# Reading the interface of a minibinder for a putative transcriptional regulator

The target is a putative transcriptional regulator from Actinomycetota, or possibly one domain of it. Its binding site is largely helical, combining hydrophobic side chains with charged and polar ones.

Target sequence: MHVEAQEMHELYARVCKAIAEPMRLSIIEELRDGDRTVGELVEALGTSQPNASQHLRMLSDRGILTARRDGNNVYYALTSHKIVQAVDLLCEFMREQGAQGRPED

Starting design, an 82-residue minibinder: MSAEEKRFEALKKTENELLPIQFLIVAIALVAAAMSYEEYKESKSERKRAYYKEVYEKAAKFYKEQRAEFLKMLKEYIKANQ

In silico complex, binder last:
């Protein structure tokens, strides 16, 4: 059975669309240990503010992040830290897929 | 307004905010478990089989735990909303 052809529910498609993108996974990792501003995320991820804001909006629209305003700053945080645990498991699977395994097989 | 009533309303709001994300957490865990199990069954390499078996077991355990929590949240949400 081909991994891509796994006829999983609409939920699988939504999960992939929401989080299986390198920048979004990086954002989730940066927020692992607490809230960050857009500027802090831009700096940490080495990306442009428009690009970061696009992904932050996507994650917020899906309920993965919450945003709060504190003065002149907008802070983003994970809605639930359990998302990191879930993403770590998915990444463990994906890591071996990308590695192609060792030729010793 | 009693402290108990305020605490109840805060729990209600928290469950409403967390229910969609808990559902997503369950979905991610299910995907990780299902895909790892398929790779475990399909892999010819003993190393890959062992690796995917370990990922499957962790993901399946987490999935069961998070599904139980989701169902509890859902039952409480339904009760609160009649």
């Amino acid at each position: 059975m081909h991994v891509e052809a796994q006829e999983m529910h609409e939920l699988y498609a939504r999960v992939c669309k929401a989080i299986a993108e390198p920048m979004r996974l990086s954002i989730i990792e940066e927020l692992r240990d607490g809230d960050r501003t857009v500027g802090e995320l831009v700096e940490a991820l080495g990306t442009s503010q428009p690009n970061a804001s696009q992904h932050l909006r996507m994650l917020s629209d899906r309920g993965i992040l919450t945003a709060r305003r504190d003065g002149n700053n907008v802070y983003y945080a994970l809605t639930s830290h359990k998302i990191v645990q879930a993403v770590d498991l998915l990444c463990e699977f994906m890591r071996e897929q990308g590695a192609q395994g060792r030729p010793e097989d | 307004m009693s402290a108990e009533e305020k605490r109840f309303e805060a729990l209600k709001k928290t469950e409403n905010e967390l229910l969609p994300i808990q559902f997503l957490i369950v979905a991610i865990a299910l995907v990780a478990a299902a895909m790892s199990y398929e790779e475990y069954k399909e892999s010819k390499s003993e190393r890959k089989r062992a690796y995917y078996k370990e990922v499957y077991e962790k993901a399946a355990k987490f999935y069961k735990e998070q599904r139980a929590e989701f169902l509890k949240m859902l039952k409480e949400y339904i009760k609160a909303n009649q």

All structures and effects on binding described here are computed estimates, presumably reasonable but not measured. Each round mutates the incumbent, the best design so far, and compares the variant with it.

## Round 1: Y52R

Problem: What is the expected affinity change for the Y52R variant?

Solution: A decrease, so the starting design stays. In the binder's third helix, Tyr52 rests against target Phe93 and Glu96 and hydrogen-bonds to Gln97. The variant has no reliably modelled pose. Arginine could complement the glutamate, but probably cannot replace the aromatic ring's packing.

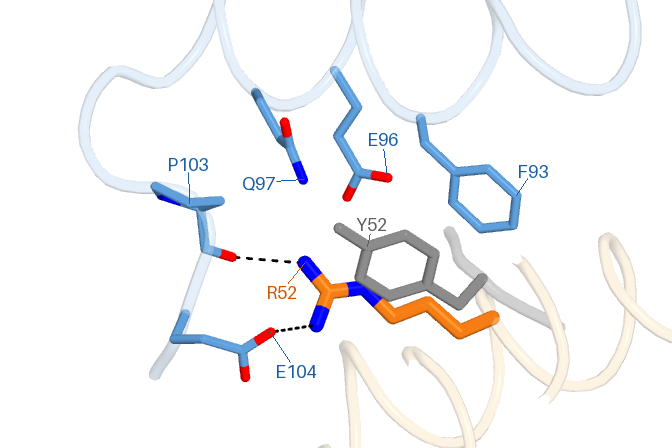
Y52R near target Phe93, Glu96 and Gln97, with the old side chain gray, the new one orange and target residues blue. Only one of the repeated predictions is pictured each time, with dashes for its possible hydrogen bonds; the description keeps to bonds found in a majority of the models.

## Round 2: K58N

Problem: Is the K58N variant a weaker or stronger partner for the target?

Solution: Weaker, the prediction suggests, and it is dropped. Binder Lys58, in helix 3, forms a salt bridge with target Glu92. The variant's placement is uncertain, but asparagine is short and neutral, so losing that charge pair is the likely cost.

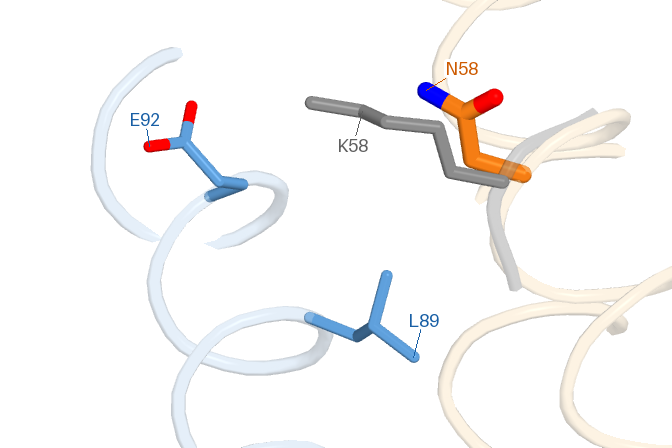
K58N beside target Leu89 and Glu92.

## Round 3: Y52R and F62E

Problem: True or false: with Y52R and F62E, predicted binding falls below the incumbent's.

Solution: True, it is expected to bind less well. Besides Tyr52, helix 3 gives up Phe62, which lies against target Gln85, Ala86 and Leu89. No dependable pose emerges. Glutamate seems ill suited to that mostly nonpolar patch, but Y52R is already unfavorable alone, so the share of F62E is unknown.

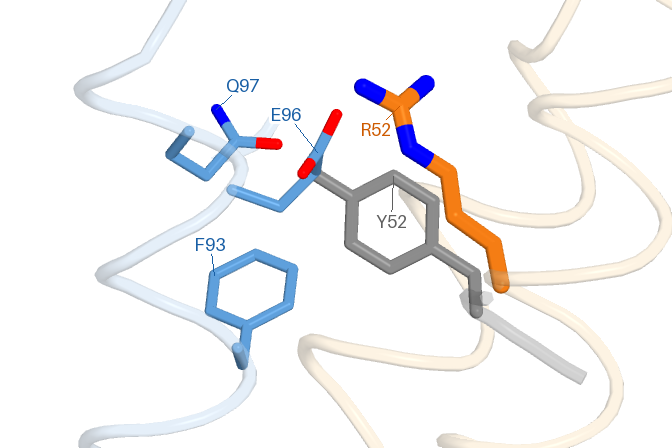
Y52R near target Phe93, Glu96 and Gln97, with the variant laid onto the earlier design's pose.

## Round 4: Q66W

Problem: Is the Q66W variant predicted to be the better binder here?

Solution: No, predicted worse. Binder Gln66, in helix 3, both touches and hydrogen-bonds to target Lys82. Tryptophan is much bulkier and lacks glutamine's hydrogen-bond-accepting oxygen, which may explain the result, although its own position is unresolved.

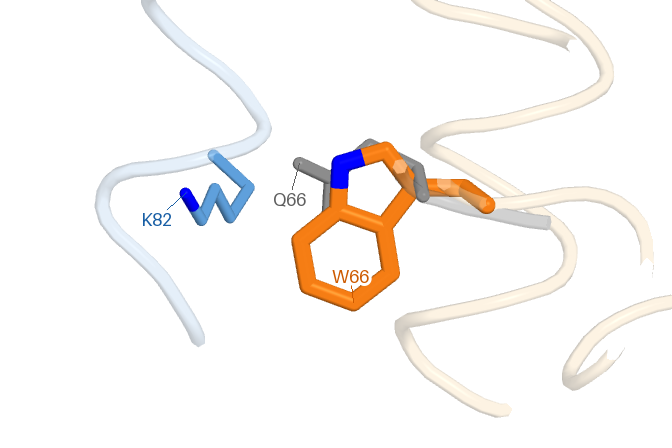
Q66W beside target Lys82.

## Round 5: I21N and E39N

Problem: What affinity change is expected from I21N with E39N?

Solution: A decrease, leaving the starting design as incumbent. In binder helix 2, Ile21 nestles against target Ile64, Thr79 and Ser80, while Glu39 meets target Phe93 and Gln97. The variant cannot be placed with confidence. Making position 21 polar plausibly weakens hydrophobic packing, but either mutation could be responsible.

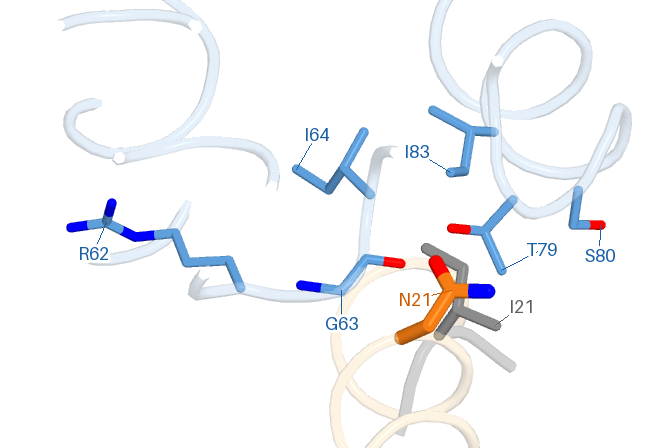
I21N among target Ile64, Thr79, Ser80 and Ile83.

## Round 6: L18H

Problem: Does L18H make a weaker or stronger partner for the target?

Solution: Stronger, by prediction, and it becomes the incumbent. Binder Leu18, in helix 2, only grazes target Thr79, and histidine makes no lasting contact with the target. The contacts do not explain this gain.

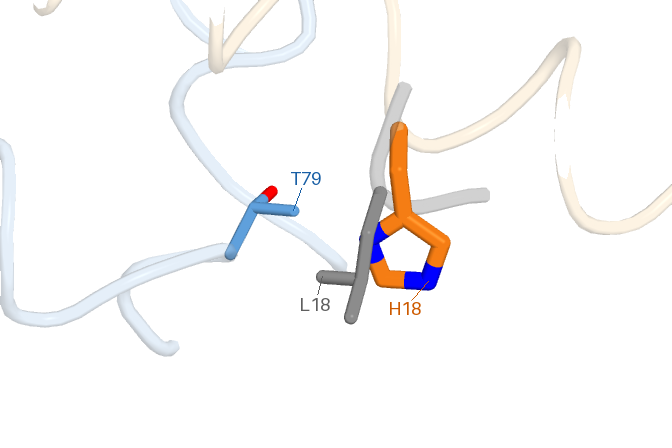
L18H near target Thr79.

## Round 7: P20V and K48E

Problem: True or false: with P20V and K48E, the binder no longer matches the incumbent's predicted affinity.

Solution: True, it falls far short. Binder Pro20, in helix 2, has no persistent target contact, while Lys48, in helix 3, leans on target Gln100. Reversing that charge might repel target Glu96 and Glu104, and replacing proline might alter the backbone. With paired mutations and no trustworthy pose, the cause stays open.

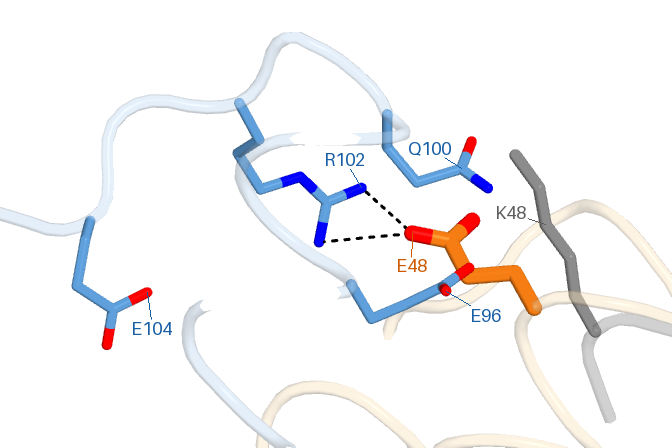
K48E near target Glu96, Gln100, Arg102 and Glu104.

## Round 8: M35F

Problem: Is the M35F variant predicted to bind better than the incumbent?

Solution: No, predicted worse. At this helix 2 position, methionine and phenylalanine both contact target Phe93. Elsewhere, binder Glu4 gains contact with target Leu11 as binder Phe23 loses it, and binder Lys48 gains a salt bridge to target Asp105. These shifts do not clearly explain the decline; flexible methionine may simply fit better than a rigid ring.

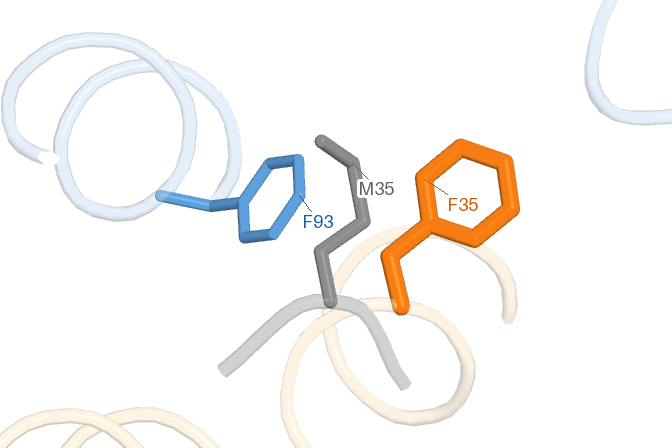
M35F beside target Phe93.

## Round 9: V31L

Problem: What is the expected affinity change for the V31L variant?

Solution: A large decrease. Binder Val31, in helix 2, sits against target Tyr12, and the leucine variant yields no convincing complex. Both residues are hydrophobic, so shape is the likely issue: leucine reaches farther and may crowd the target.

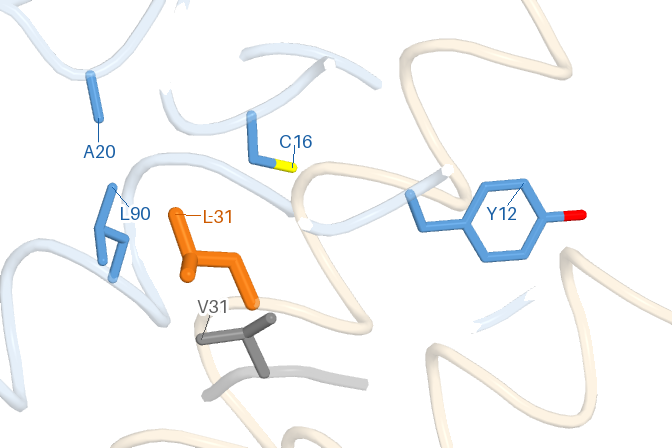
V31L among target Tyr12, Cys16, Ala20 and Leu90.

## Round 10: I25E and K58N

Problem: Is the variant with I25E and K58N a weaker or stronger partner?

Solution: Far weaker, as modelled. Binder Ile25, in helix 2, packs against target Lys82 and Ile83, and K58N again removes the salt bridge to target Glu92. The new arrangement is uncertain. Burying a charge at position 25 could add to the penalty despite the nearby lysine, but I25E is not tested alone.

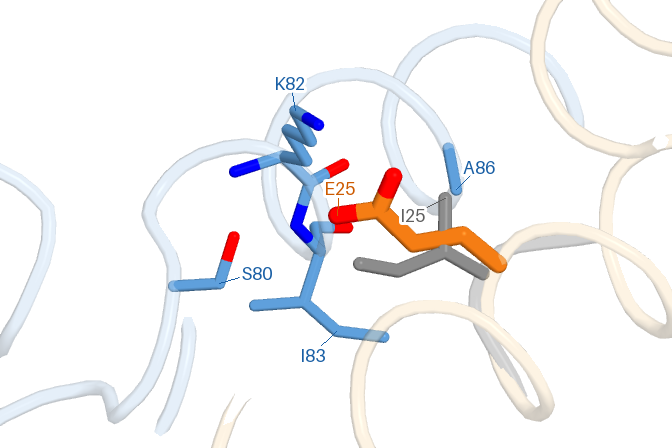
I25E near target Lys82 and Ile83, with the variant superimposed on the earlier design's pose.

## Round 11: A59M

Problem: True or false: with A59M, the binder is expected to hold the target less well than the incumbent does.

Solution: True, far less well. Binder Ala59, in helix 3, touches target Leu89 with a side chain that is only a methyl group. Methionine probably needs more room than is available, though there is no firm pose to confirm a clash.

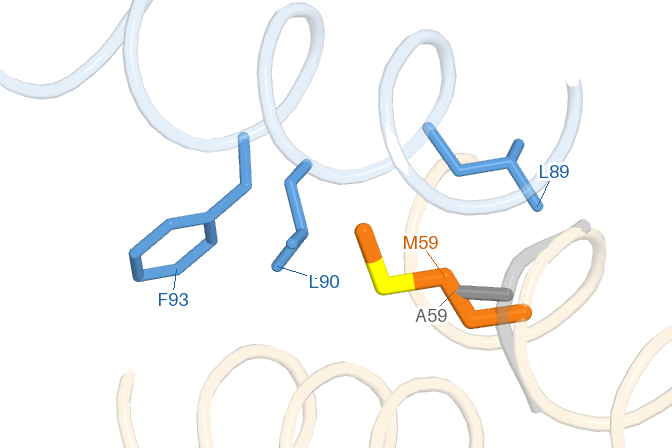
A59M near target Leu89, Leu90 and Phe93.

## Round 12: L24D and K58Q

Problem: Is the variant with L24D and K58Q predicted to be the better binder?

Solution: No, predicted far worse. Binder Leu24, in helix 2, contacts target Ile64, and binder Lys58 pairs with target Glu92. The new contacts cannot be read reliably. Aspartate brings charge to a nonpolar contact while glutamine removes it from a salt bridge, so both may contribute.

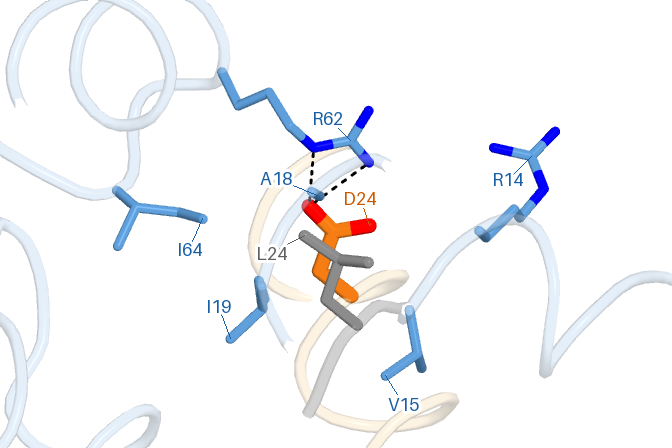
L24D among target Val15, Ile19, Arg62 and Ile64.

## Round 13: I28L

Problem: How is affinity expected to change with I28L?

Solution: It drops sharply. From binder helix 2, Ile28 reaches target Val15, Ile19 and Ala86, whereas the variant has no well-defined binding mode. Leucine has the same size but branches at a different carbon, which suggests that this hydrophobic patch is selective about shape.

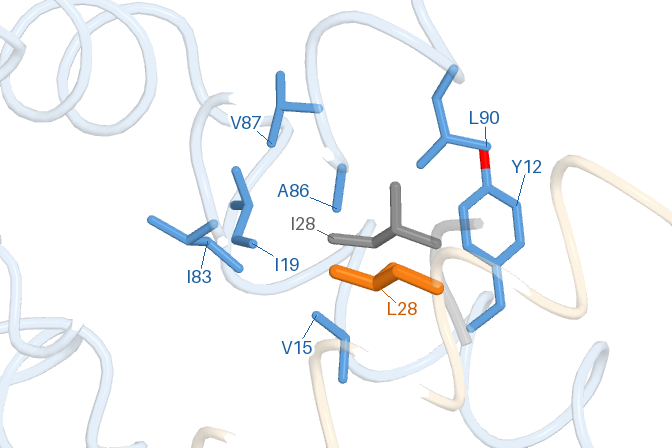
I28L among target Val15, Ile19, Ala86 and Leu90.

## Round 14: A59L and F62W

Problem: Do A59L and F62W make a weaker or stronger partner?

Solution: Much weaker, according to the prediction. Binder Ala59 and Phe62 both meet target Leu89 from helix 3, and the ring also covers target Gln85 and Ala86. Enlarging both may overfill the space, in keeping with A59M, but the pose is doubtful and their effects cannot be separated.

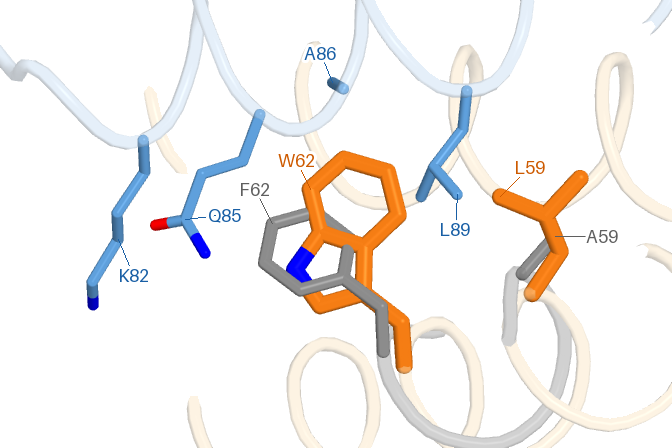
A59L and F62W near target Gln85, Ala86 and Leu89, with the variant laid onto the earlier design's pose.

## Round 15: R47K

Problem: True or false: R47K lowers predicted affinity relative to the incumbent.

Solution: True, and by a wide margin. Binder Arg47, in helix 3, forms a salt bridge with target Glu104. Lysine keeps the charge, yet the modelled complex becomes unreliable. Arginine's longer reach and broader hydrogen-bonding group may be what matters.

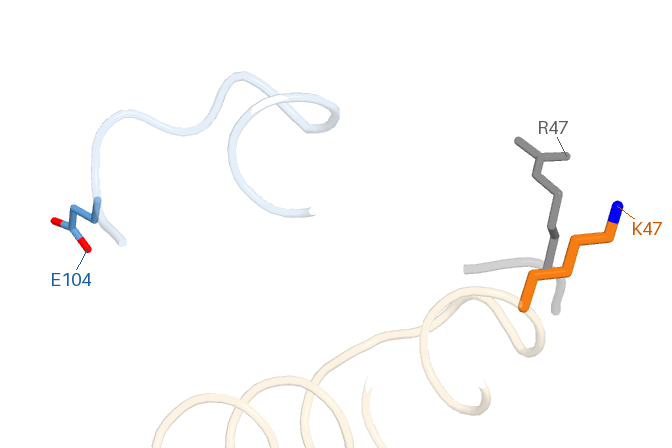
R47K beside target Glu104.

## Round 16: L24F and A27G

Problem: Are L24F and A27G together predicted to give the better binder?

Solution: No, a far worse one. In binder helix 2, Leu24 rests on target Ile64, while Ala27 just brushes target Leu11 and Val15. The variant's placement is unclear. Phenylalanine may be too bulky, glycine may destabilize the helix, or both.

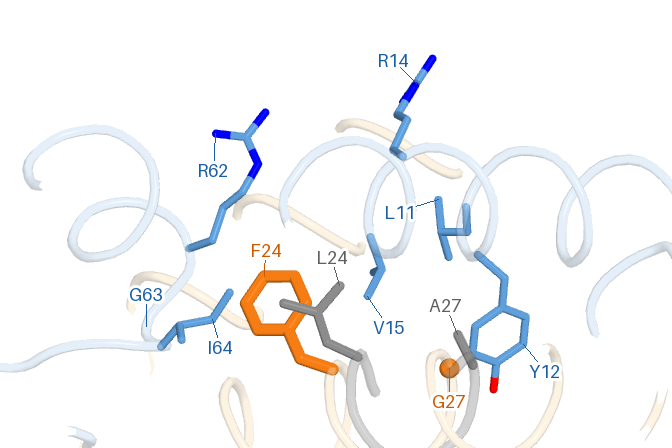
L24F and A27G near target Leu11, Val15 and Ile64.

## Round 17: S36F and Y51L

Problem: What is the expected affinity change for S36F with Y51L?

Solution: A large decrease, so the L18H design remains the incumbent. Binder Ser36, in helix 2, scarcely reaches target Phe93. Binder Tyr51, in helix 3, lies against target Glu92 and Glu96 and hydrogen-bonds to the Glu92 backbone. Leucine lacks tyrosine's hydroxyl and phenylalanine adds bulk, so either could hurt; no credible pose settles the matter.

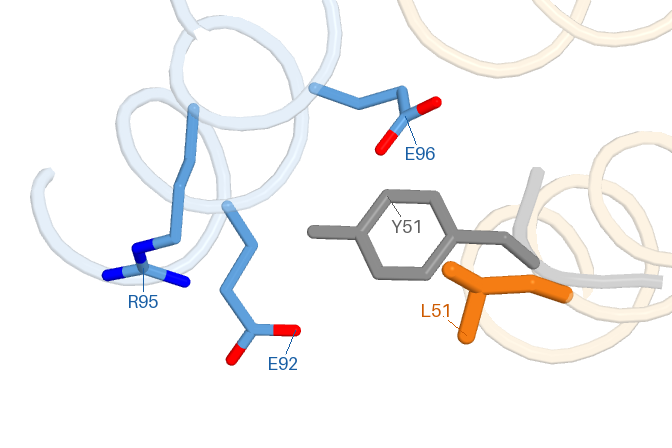
Y51L near target Glu92, Arg95 and Glu96, with the variant superimposed on the earlier design's pose.

## Round 18: E4F

Problem: Is the E4F variant a weaker or stronger partner for the target?

Solution: Far stronger, by prediction, and E4F joins L18H in the incumbent. Binder Glu4, in helix 1, has no stable target contact, whereas Phe4 settles against target Leu11. Binder Glu5 gains packing and a salt bridge with target Arg14, and binder Lys12 gains a hydrogen bond to the backbone of target Asp61. Binder Phe23 loses its contact with target Leu11. The new ring plausibly anchors helix 1 on a hydrophobic spot, helping its polar residues engage.

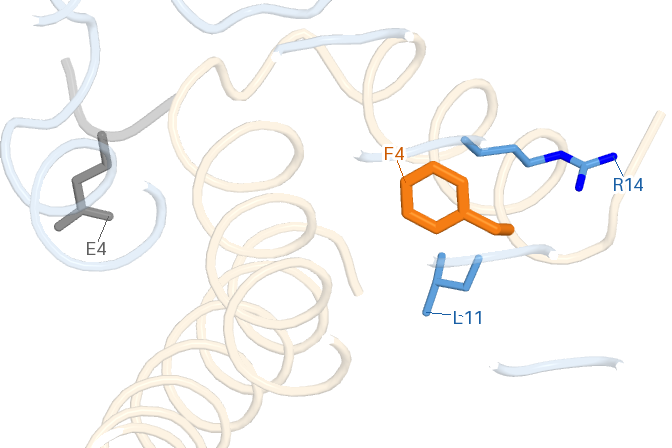
E4F near target Leu11 and Arg14, with the old binder laid onto the new pose.

## Round 19: E15G and A32V

Problem: True or false: with E15G and A32V, predicted binding falls below the incumbent's.

Solution: False; it is predicted to bind far better, and both mutations are kept. Binder position 15, in a loop, makes no steady target contact before or after. In binder helix 2, Ala32 touches target Leu89, and Val32 reaches Leu90 as well.

Binder Phe4, Ile21 and Leu24 gain contacts with target Val15, Gly63 and Ile19, respectively. Binder Ile28 loses target Val15 and Ile19, and binder Glu5 stops packing against target Arg14 but keeps the salt bridge. Valine may fill spare hydrophobic space and glycine may relax the loop, but neither can be credited alone.

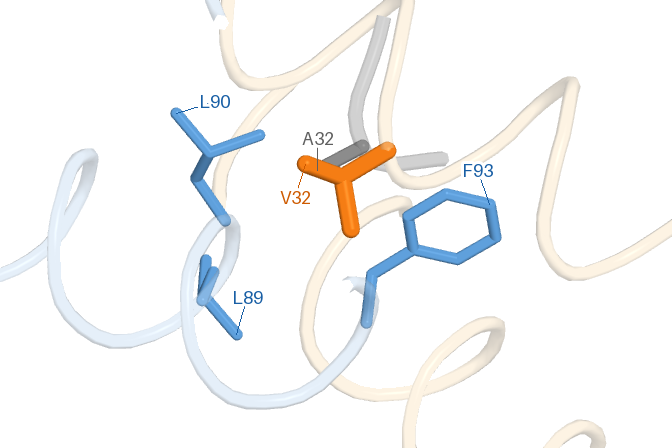
A32V near target Leu89, Leu90 and Phe93.

## The best design

The highest-ranked variant carries E4F, E15G, L18H and A32V. It is predicted to bind far better than the starting design, and its interface is modelled with confidence.

Final sequence: MSAFEKRFEALKKTGNEHLPIQFLIVAIALVVAAMSYEEYKESKSERKRAYYKEVYEKAAKFYKEQRAEFLKMLKEYIKANQ

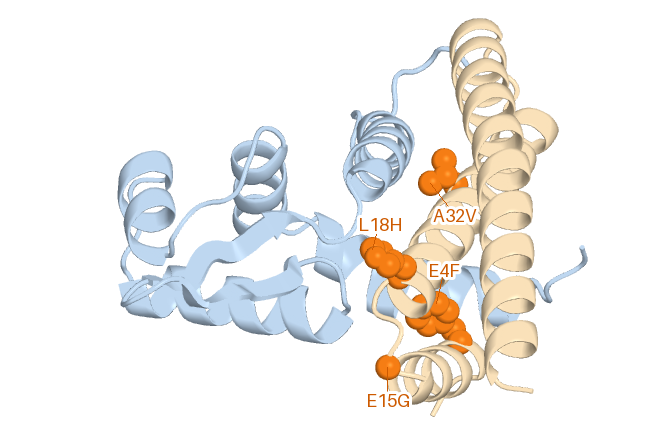
The whole final complex, with the target pale blue, the binder pale orange and side chains that differ from the start as orange spheres.

## What does this target want from a binder?

The predictions favor a closely fitted hydrophobic face on binder helix 2: Ile21, Leu24, Ile25, Ile28, Val31 and Met35, plus Val32, tested only alongside Gly15. On helix 1, they favor phenylalanine at position 4 against target Leu11 and Val15, accompanied by polar contacts from binder Glu5 and Lys12. Histidine is preferred to leucine at binder position 18, for reasons the contacts leave unclear.

On binder helix 3, the favored pattern is aromatic Tyr51, Tyr52 and Phe62, a small Ala59, and Arg47, Lys58 and Gln66 as partners for target Glu104, Glu92 and Lys82, respectively. Support for binder positions 21, 24, 25, 51 and 62 rests only on contacts and paired mutations.

The predictions argue against polar or charged replacements on the hydrophobic face, extra bulk at binder positions 31, 35, 59 and 66, and loss of the charge at 58. Even conservative swaps deserve caution, since I28L, V31L and R47K each sharply lower expected affinity.